Mutating an antibody Fv against a ribose-phosphate pyrophosphokinase domain

The surface this antibody covers is a mixed one: a greasy helical stretch, charged residues around it, a proline-containing loop at one side and a short piece of strand at another. It belongs to the N-terminal domain of a ribose-phosphate pyrophosphokinase, from a family of enzymes that make the nucleotide precursor PRPP. The binder is an Fv, a paired VH and VL. Everything here, structures and outcomes alike, comes from computer models; no effect described has been tested in the lab.

Target: MPELKLFAGRSNPRLAERIAKLVGQRLGECQIRNFSDGEIWVKYAENIRGSDVFIIQSTNPPADNLMELLIMVDAARRASARRVTAVIP

Starting Fv: VH: EVQLVESGGGLIQPGGSLRLSCAASGLDLDDAIISWVRQAPGKGLEWVSVLFFSFYPLYAGSVKGRFTISRDNSKNTLYLQMNSLRAEDTAVYYCARMTYSGAFDVWGQGTTVTVSS VL: DIQMTQSPSSLSASVGDRVTITCRASQSIGSYLNWYQQKPGKAPKLLIYAASKLQSGVPSRFSGSGSGTDFTLTISSLQPEDFATYYCQQSYSLDGITFGPGTKVDIK

Folding the sequences together gives this model.
Amino acid sequence: MPELKLFAGRSNPRLAERIAKLVGQRLGECQIRNFSDGEIWVKYAENIRGSDVFIIQSTNPPADNLMELLIMVDAARRASARRVTAVIP
Amino acid sequence: EVQLVESGGGLIQPGGSLRLSCAASGLDLDDAIISWVRQAPGKGLEWVSVLFFSFYPLYAGSVKGRFTISRDNSKNTLYLQMNSLRAEDTAVYYCARMTYSGAFDVWGQGTTVTVSS
Amino acid sequence: DIQMTQSPSSLSASVGDRVTITCRASQSIGSYLNWYQQKPGKAPKLLIYAASKLQSGVPSRFSGSGSGTDFTLTISSLQPEDFATYYCQQSYSLDGITFGPGTKVDIK
Repeated sequence: MPELKLFAGRSNPRLAERIAKLVGQRLGECQIRNFSDGEIWVKYAENIRGSDVFIIQSTNPPADNLMELLIMVDAARRASARRVTAVIP
Repeated sequence: EVQLVESGGGLIQPGGSLRLSCAASGLDLDDAIISWVRQAPGKGLEWVSVLFFSFYPLYAGSVKGRFTISRDNSKNTLYLQMNSLRAEDTAVYYCARMTYSGAFDVWGQGTTVTVSS
Repeated sequence: DIQMTQSPSSLSASVGDRVTITCRASQSIGSYLNWYQQKPGKAPKLLIYAASKLQSGVPSRFSGSGSGTDFTLTISSLQPEDFATYYCQQSYSLDGITFGPGTKVDIK
């Protein structure tokens, strides 16, 4: 059975925690950093291979919010998640 | 050396369809953010569409529903399918790589689309 | 919709002059502002990104400043090869990227 894993970006951490509580799930461990040139780096600190991955991120401007979501989706795809679903409040 | 080369431009009647190509070398489209930007004769630059990492497209309001951005992984080539063409779509069409800051740091030479009766 | 305006629409200047071009956004865009140079018949070339950061390979006579709604591109000493049209572009909203109308710089 695919394992469900829930992660959040940095755009609205309080909302992400509230969503996690309401659905009865913890947020998984994910490292997100900015380099000096504005590049966003994402690493999943849990094994997400074969999992159904959900990513909570508000995508309102500035552009970093949407960019971060898309980089998190791409990183999950490259880590062989079975499905990746964006949860955009 | 990263290069983008556009092709597929031409003369087309209003209501017609045309597919533009953007051949990439020196980069993998799966790792890139590539946009179409156009410039009407004697006018400024207008963003048209962008494809993030080969899976997430966005479109300008003026082309949404008529244009489709896509790619062919085996050819490392981006496409812009343009349907229901109008005279105001007449322009030089560039493909350009977008950085994470949203700037366009690599541009092709452009391909010309003319929509005329 | 974030509208970008530029001033002046055109200018003429002599080699060696300091040239200043302004760009204004219809709302605050932080530092999400880029500058391009375009010569006739050529594709645009990125000069400045993130309002003030110089793109690799661009001469140091080009500089950018500003944040919020008001931005400036400066050419400290105009050269003959700087004859071109200059565009600003906001990247604050990636689903509505917009360019300024351009500033044409003619060299006497």

Numbering simply runs along each chain. In the starting model, VH lies over the helices. Ile33, Phe52, Phe53, Phe55 and Tyr56 cover a patch built around the target's Met67, Leu70 and Ile71, while Asp31 forms a salt bridge with the target's Arg78. VH Tyr100 reaches the strand at Glu39. VL takes the loop side, with Tyr32 and Tyr92 against the target's Pro61, Pro62 and Asp64. Each variant below changes one residue of the baseline, meaning the best design so far.

If we swap in the VH Tyr56→Phe variant, in CDR-H2, does the binder hold onto the target any differently?

Prediction: not really; it ranks about the same, and the baseline stays. Tyr56 packs on the target's Leu70, and Phe56 packs on Leu70 and Leu66. The mutation removes only a hydroxyl, which probably matters little against leucines.

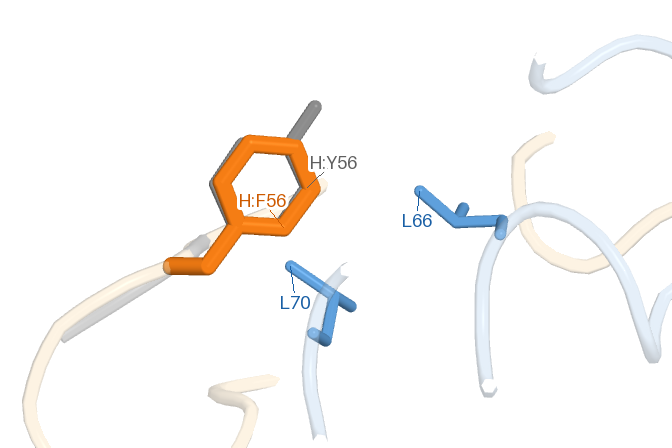
VH Tyr56→Phe near the target's Leu66 and Leu70, with the old side chain in gray, the new one in orange and the target's residues in blue. Dashes in these pictures mark polar contacts in a single prediction; the text goes by what most predictions agree on, which may be fewer bonds.

Where does the VH Leu58→Tyr variant, also in CDR-H2, land relative to the baseline?

Prediction: far below it, so the baseline is unchanged. Leu58 only grazes the target's Leu66. With Tyr58, the model no longer settles on a trustworthy placement of the binder, so there are no contacts to interpret. The larger, more polar side chain may be hard to accommodate here.

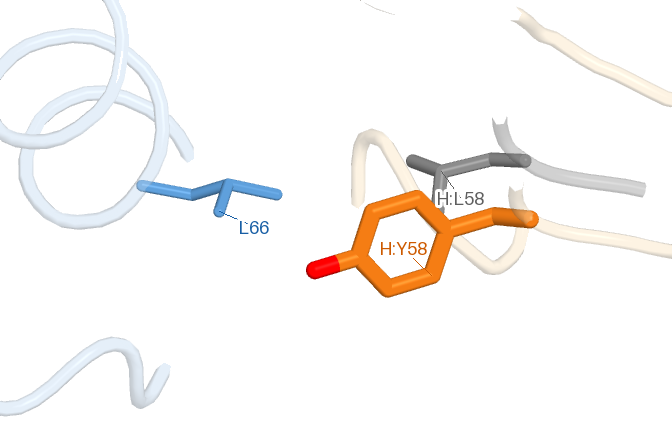
VH Leu58→Tyr beside the target's Leu66.

Sort VH Asp30→Tyr, in CDR-H1, into one of three bins: stronger binder, weaker binder, or no change.

Prediction: no change, and the baseline carries on. Asp30 uses its backbone to hydrogen-bond the target's Arg78. Tyr30 gives up that bond but lays its side chain against the same arginine. One contact seems to make up for the other.

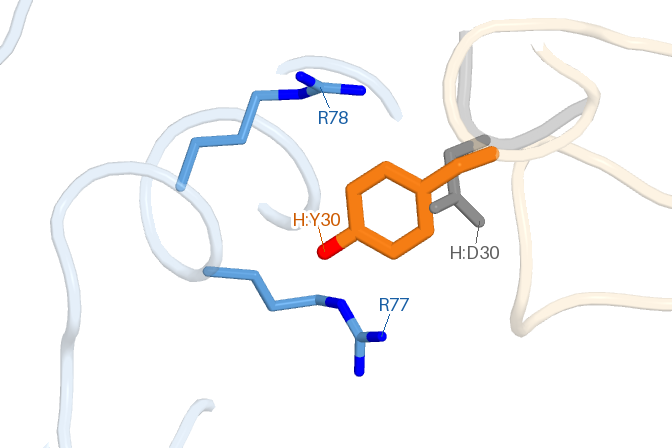
VH Asp30→Tyr near the target's Arg77 and Arg78.

If we swap in the VL Lys53→Arg variant, in CDR-L2, does the binder hold on any differently?

Prediction: no, it comes out about level, and the baseline is kept. Either side chain hydrogen-bonds to the backbone of the target's Ser36. Both are long and positively charged, so it is reasonable that they look interchangeable.

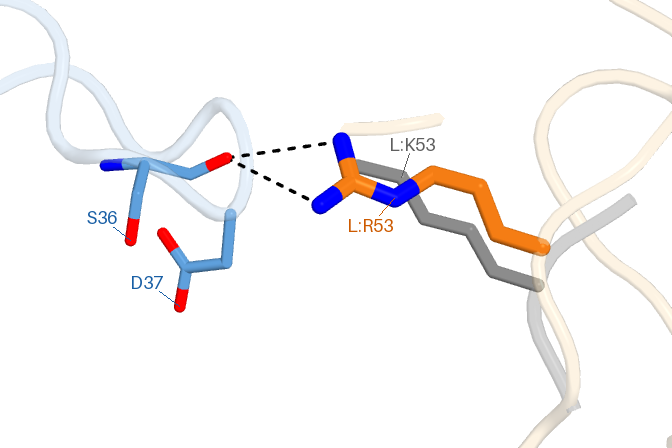
VL Lys53→Arg near the target's Ser36 and Asp37.

Where does the VH Phe53→Trp variant, in CDR-H2, land relative to the baseline?

Prediction: below it, so Phe53 remains. Phe53 packs on the target's Leu70, Ile71 and Asp74. Trp53 keeps the first two but loses Asp74, and neighboring VH Phe55 loses its contact with Leu70. The bulkier ring probably disturbs a patch that phenylalanines already fill.

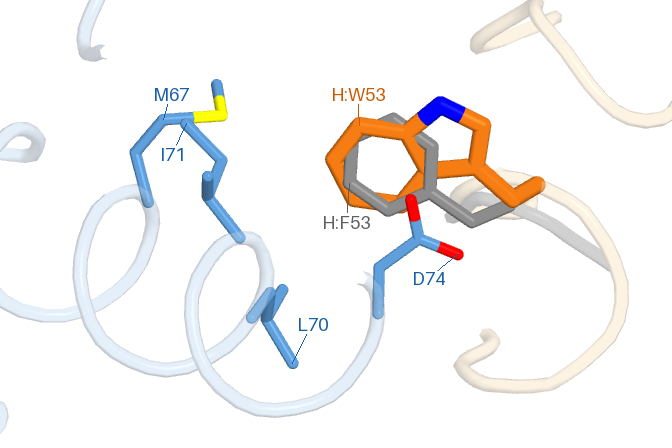
VH Phe53→Trp near the target's Met67, Leu70, Ile71 and Asp74.

Sort VL Tyr92→Val, in CDR-L3, into a bin: stronger binder, weaker binder, or no change.

Prediction: weaker binder, by a wide margin, and the baseline holds. Tyr92 packs on the target's Pro61 and Pro62, and its backbone hydrogen-bonds with the backbone of the target's Ala63. With Val92, the model offers no dependable placement at all. A likely reason is that valine is too small to replace the aromatic ring against the prolines.

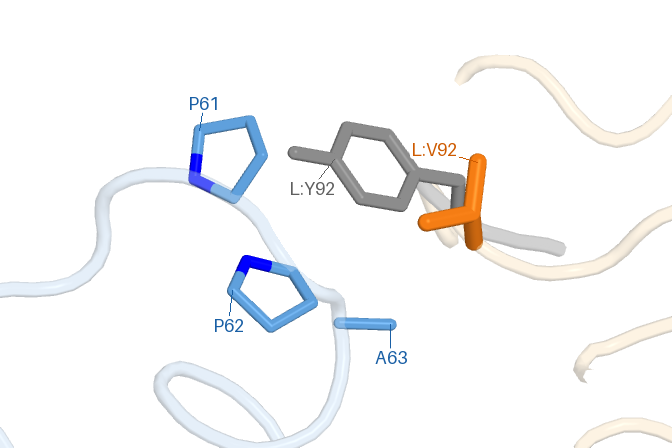
VL Tyr92→Val near the target's Pro61, Pro62 and Ala63.

If we swap in the VL Tyr32→Gln variant, in CDR-L1, does the binder hold onto the target any differently?

Prediction: yes, it loses hold, so Tyr32 stays in the baseline. Tyr32 packs on the target's Pro62 and Asp64 and hydrogen-bonds to Asp64. Gln32 keeps the hydrogen bond but not the packing. VL Leu94 gains a contact with the target's Met67, which apparently does not compensate for the missing aromatic surface.

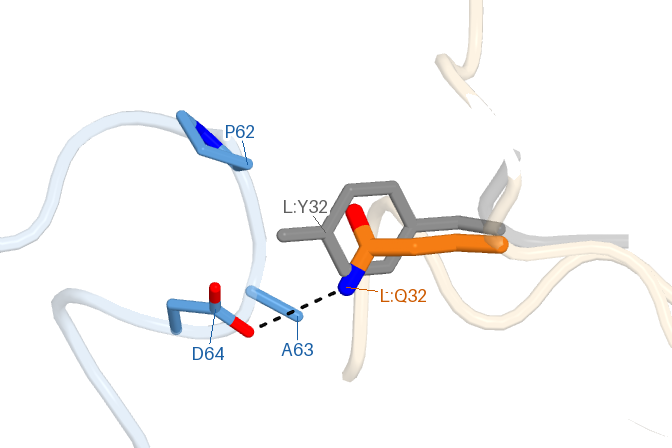
VL Tyr32→Gln near the target's Pro62, Ala63 and Asp64.

Where does the VH Thr99→Glu variant, in CDR-H3, land relative to the baseline?

Prediction: on par, and the baseline is not replaced. Thr99 has only a marginal contact with the target's Met67, and Glu99 has no lasting contact with the target. With so little at stake at this position, a flat result is unsurprising.

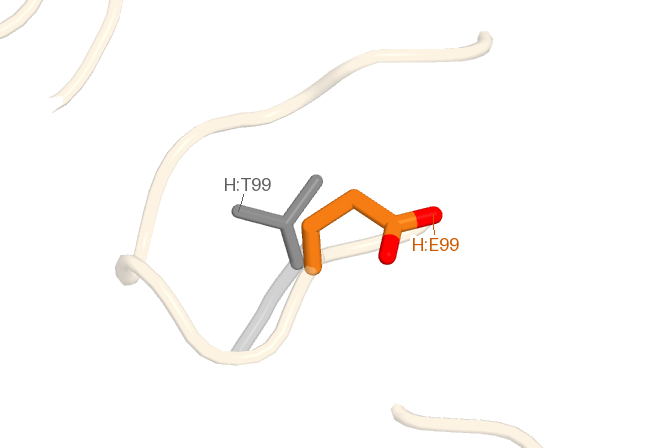
VH Thr99→Glu, with no target residue close enough to be drawn.

Sort VH Tyr100→Gln, in CDR-H3, into a bin: stronger binder, weaker binder, or no change.

Prediction: stronger binder, and this variant becomes the new baseline. Tyr100 packs on the target's Glu39 and Ile71. Gln100 keeps both, adds Ile40 and Met67, and its side chain hydrogen-bonds to the backbone of Ile40. A polar but uncharged side chain seems to suit this spot, where strand backbone and greasy residues meet.

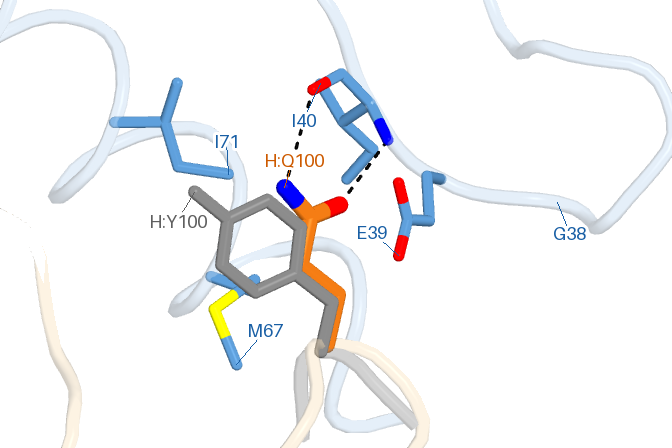
VH Tyr100→Gln near the target's Gly38, Glu39, Ile40, Met67 and Ile71.

If we swap in the VH Ser101→Lys variant, next door in CDR-H3, does the binder hold on any differently?

Prediction: yes, it holds on better, and Lys101 joins Gln100 in the baseline. Ser101 has no lasting contact with the target, whereas Lys101 forms a salt bridge with the target's Asp64. VH Tyr56 loses a contact with the target's Leu66 along the way. The new pairing of opposite charges plausibly outweighs that.

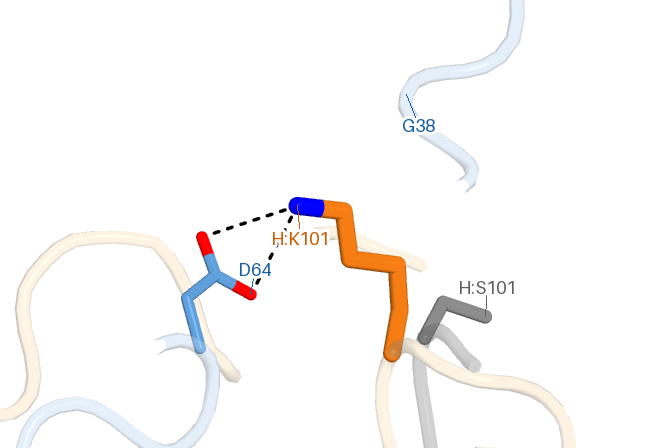
VH Ser101→Lys near the target's Gly38 and Asp64.

Where does the VL Tyr92→Met variant, in CDR-L3, land relative to this baseline?

Prediction: below it, so Tyr92 is retained. Met92 keeps the backbone hydrogen bond with the target's Ala63 and the packing on Pro62, but loses Pro61. VL Leu94 picks up the target's Leu66. Methionine is greasy but not aromatic, and that may be what it lacks beside the prolines.

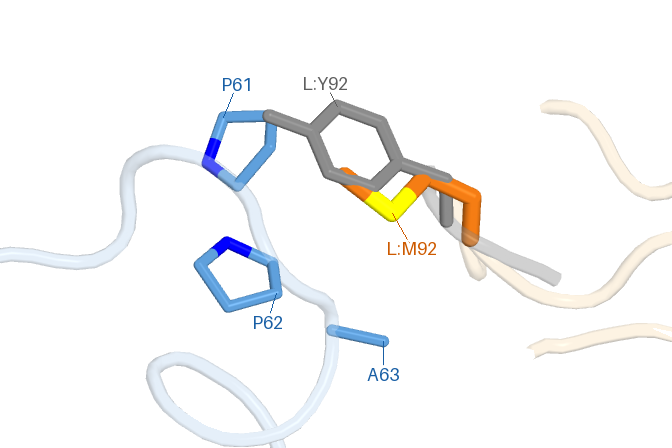
VL Tyr92→Met near the target's Pro61, Pro62 and Ala63.

Sort VH Tyr56→Phe, now tried alongside Gln100 and Lys101, into a bin: stronger binder, weaker binder, or no change.

Prediction: no change, and the baseline stands. Both Tyr56 and Phe56 pack on the target's Leu70. As in the original background, the hydroxyl appears to be dispensable.

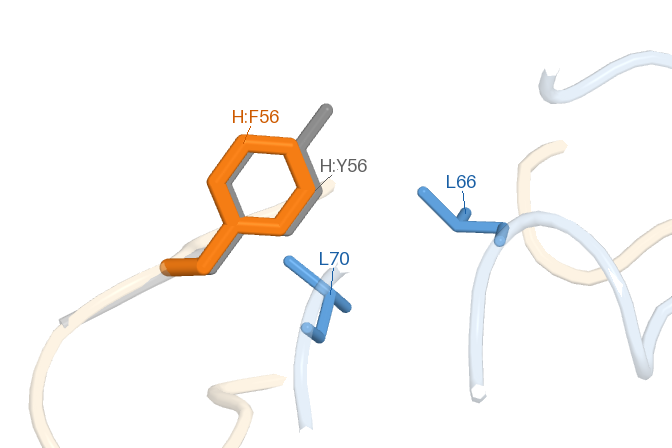
VH Tyr56→Phe near the target's Leu66 and Leu70.

If we swap in the VL Tyr92→Phe variant, does the binder hold onto the target any differently?

Prediction: not noticeably; it ranks about the same, and the baseline is unaltered. Phe92 keeps every contact Tyr92 makes: the target's Pro61 and Pro62, plus the backbone hydrogen bond with Ala63. Taken with the valine and methionine variants, this suggests that the aromatic ring matters here and the hydroxyl does not.

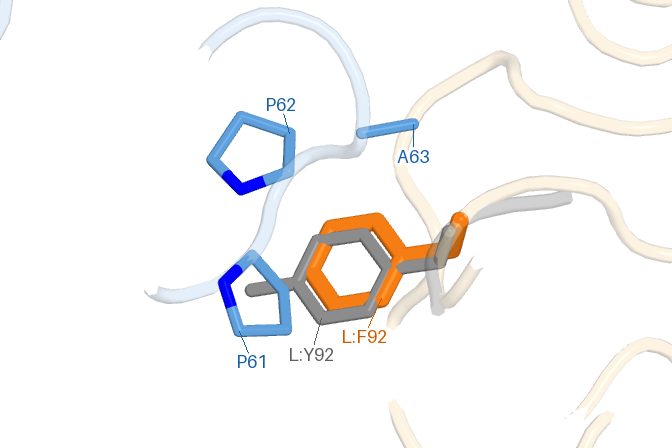
VL Tyr92→Phe near the target's Pro61, Pro62 and Ala63.

Where does the VH Gln100→Asp variant, in CDR-H3, land relative to the baseline?

Prediction: below it, so Gln100 stays. Asp100 still hydrogen-bonds to the backbone of the target's Ile40, but it loses the packing on Ile40, Met67 and Ile71 and sits near Glu39, which has the same charge. Elsewhere, VH Ser54 gains a hydrogen bond to the target's Arg77 and VH Tyr56 gains packing on Leu66. Repulsion and the shorter side chain are the likely costs.

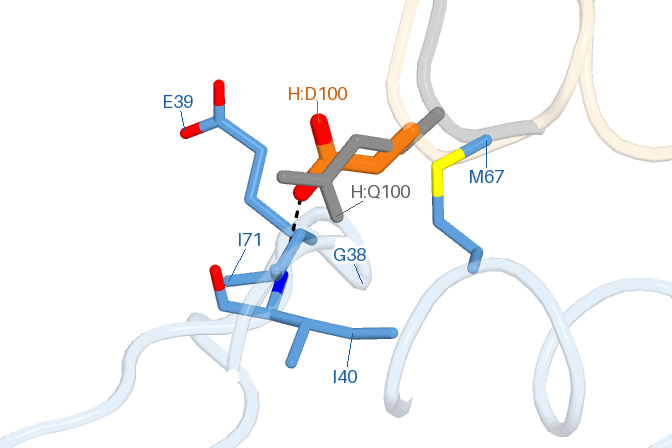
VH Gln100→Asp near the target's Gly38, Glu39, Ile40, Met67 and Ile71.

Sort VL Ser93→Asp, in CDR-L3, into a bin: stronger binder, weaker binder, or no change.

Prediction: stronger binder, and Asp93 enters the baseline. Ser93 only brushes the target's Pro61, while Asp93 packs on it properly. That is a modest gain, and no charged partner on the target appears in the model, so the contacts only partly explain the improvement.

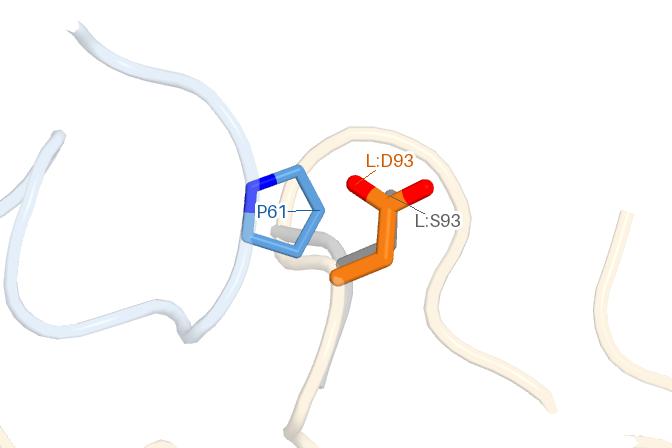
VL Ser93→Asp near the target's Pro61.

If we swap in the VL Asp93→Tyr variant, does the binder hold on any differently?

Prediction: yes, it loses hold badly, and Asp93 remains in the baseline. Tyr93 still packs on the target's Pro61, just as Asp93 does, so the listed contacts do not explain the drop. Tyrosine is larger and uncharged, but the model does not show which difference matters.

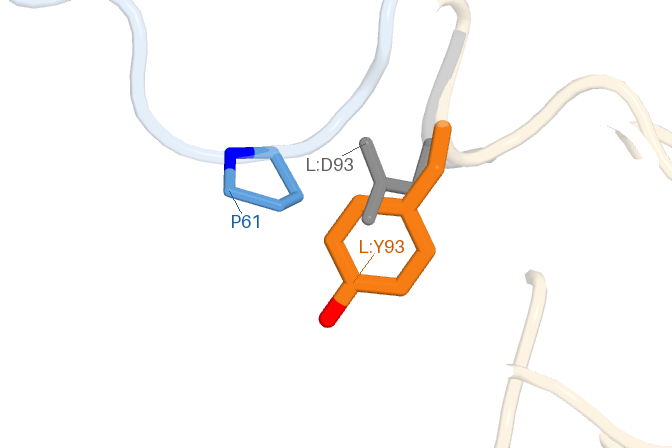
VL Asp93→Tyr near the target's Pro61.

The overall best design therefore carries three mutations: VH Tyr100→Gln/Ser101→Lys and VL Ser93→Asp. It is predicted to be far better than the starting Fv, with a confidently modelled interface.

Final Fv: VH: EVQLVESGGGLIQPGGSLRLSCAASGLDLDDAIISWVRQAPGKGLEWVSVLFFSFYPLYAGSVKGRFTISRDNSKNTLYLQMNSLRAEDTAVYYCARMTQKGAFDVWGQGTTVTVSS VL: DIQMTQSPSSLSASVGDRVTITCRASQSIGSYLNWYQQKPGKAPKLLIYAASKLQSGVPSRFSGSGSGTDFTLTISSLQPEDFATYYCQQSYDLDGITFGPGTKVDIK

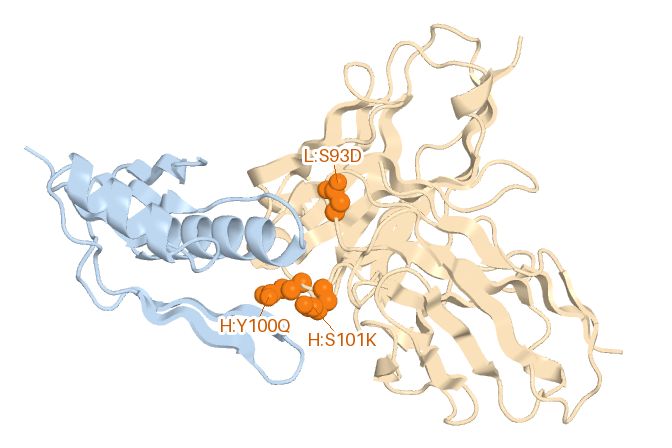
The whole final complex, with the target in pale blue, the binder in pale orange and the side chains that differ from the start as orange spheres.

What does this target want from a binder? The predictions favor aromatic side chains over the helical patch around Leu70. At VH 53, phenylalanine is preferred to tryptophan; at VH 56, tyrosine and phenylalanine do equally well. VH 58 is best left as leucine rather than tyrosine. Beside the target's prolines, VL 92 needs an aromatic ring, either tyrosine or phenylalanine, and VL 32 favors tyrosine over glutamine.

In CDR-H3, the predictions favor a neutral, hydrogen-bonding glutamine at VH 100 and advise against a negative charge so close to the target's Glu39. A lysine at VH 101 can pair with Asp64. At VL 93, aspartate beats both serine and tyrosine, though the reason remains unclear. VH 30, VH 99 and VL 53 look tolerant of the single swaps tried, so they are less promising places to seek gains.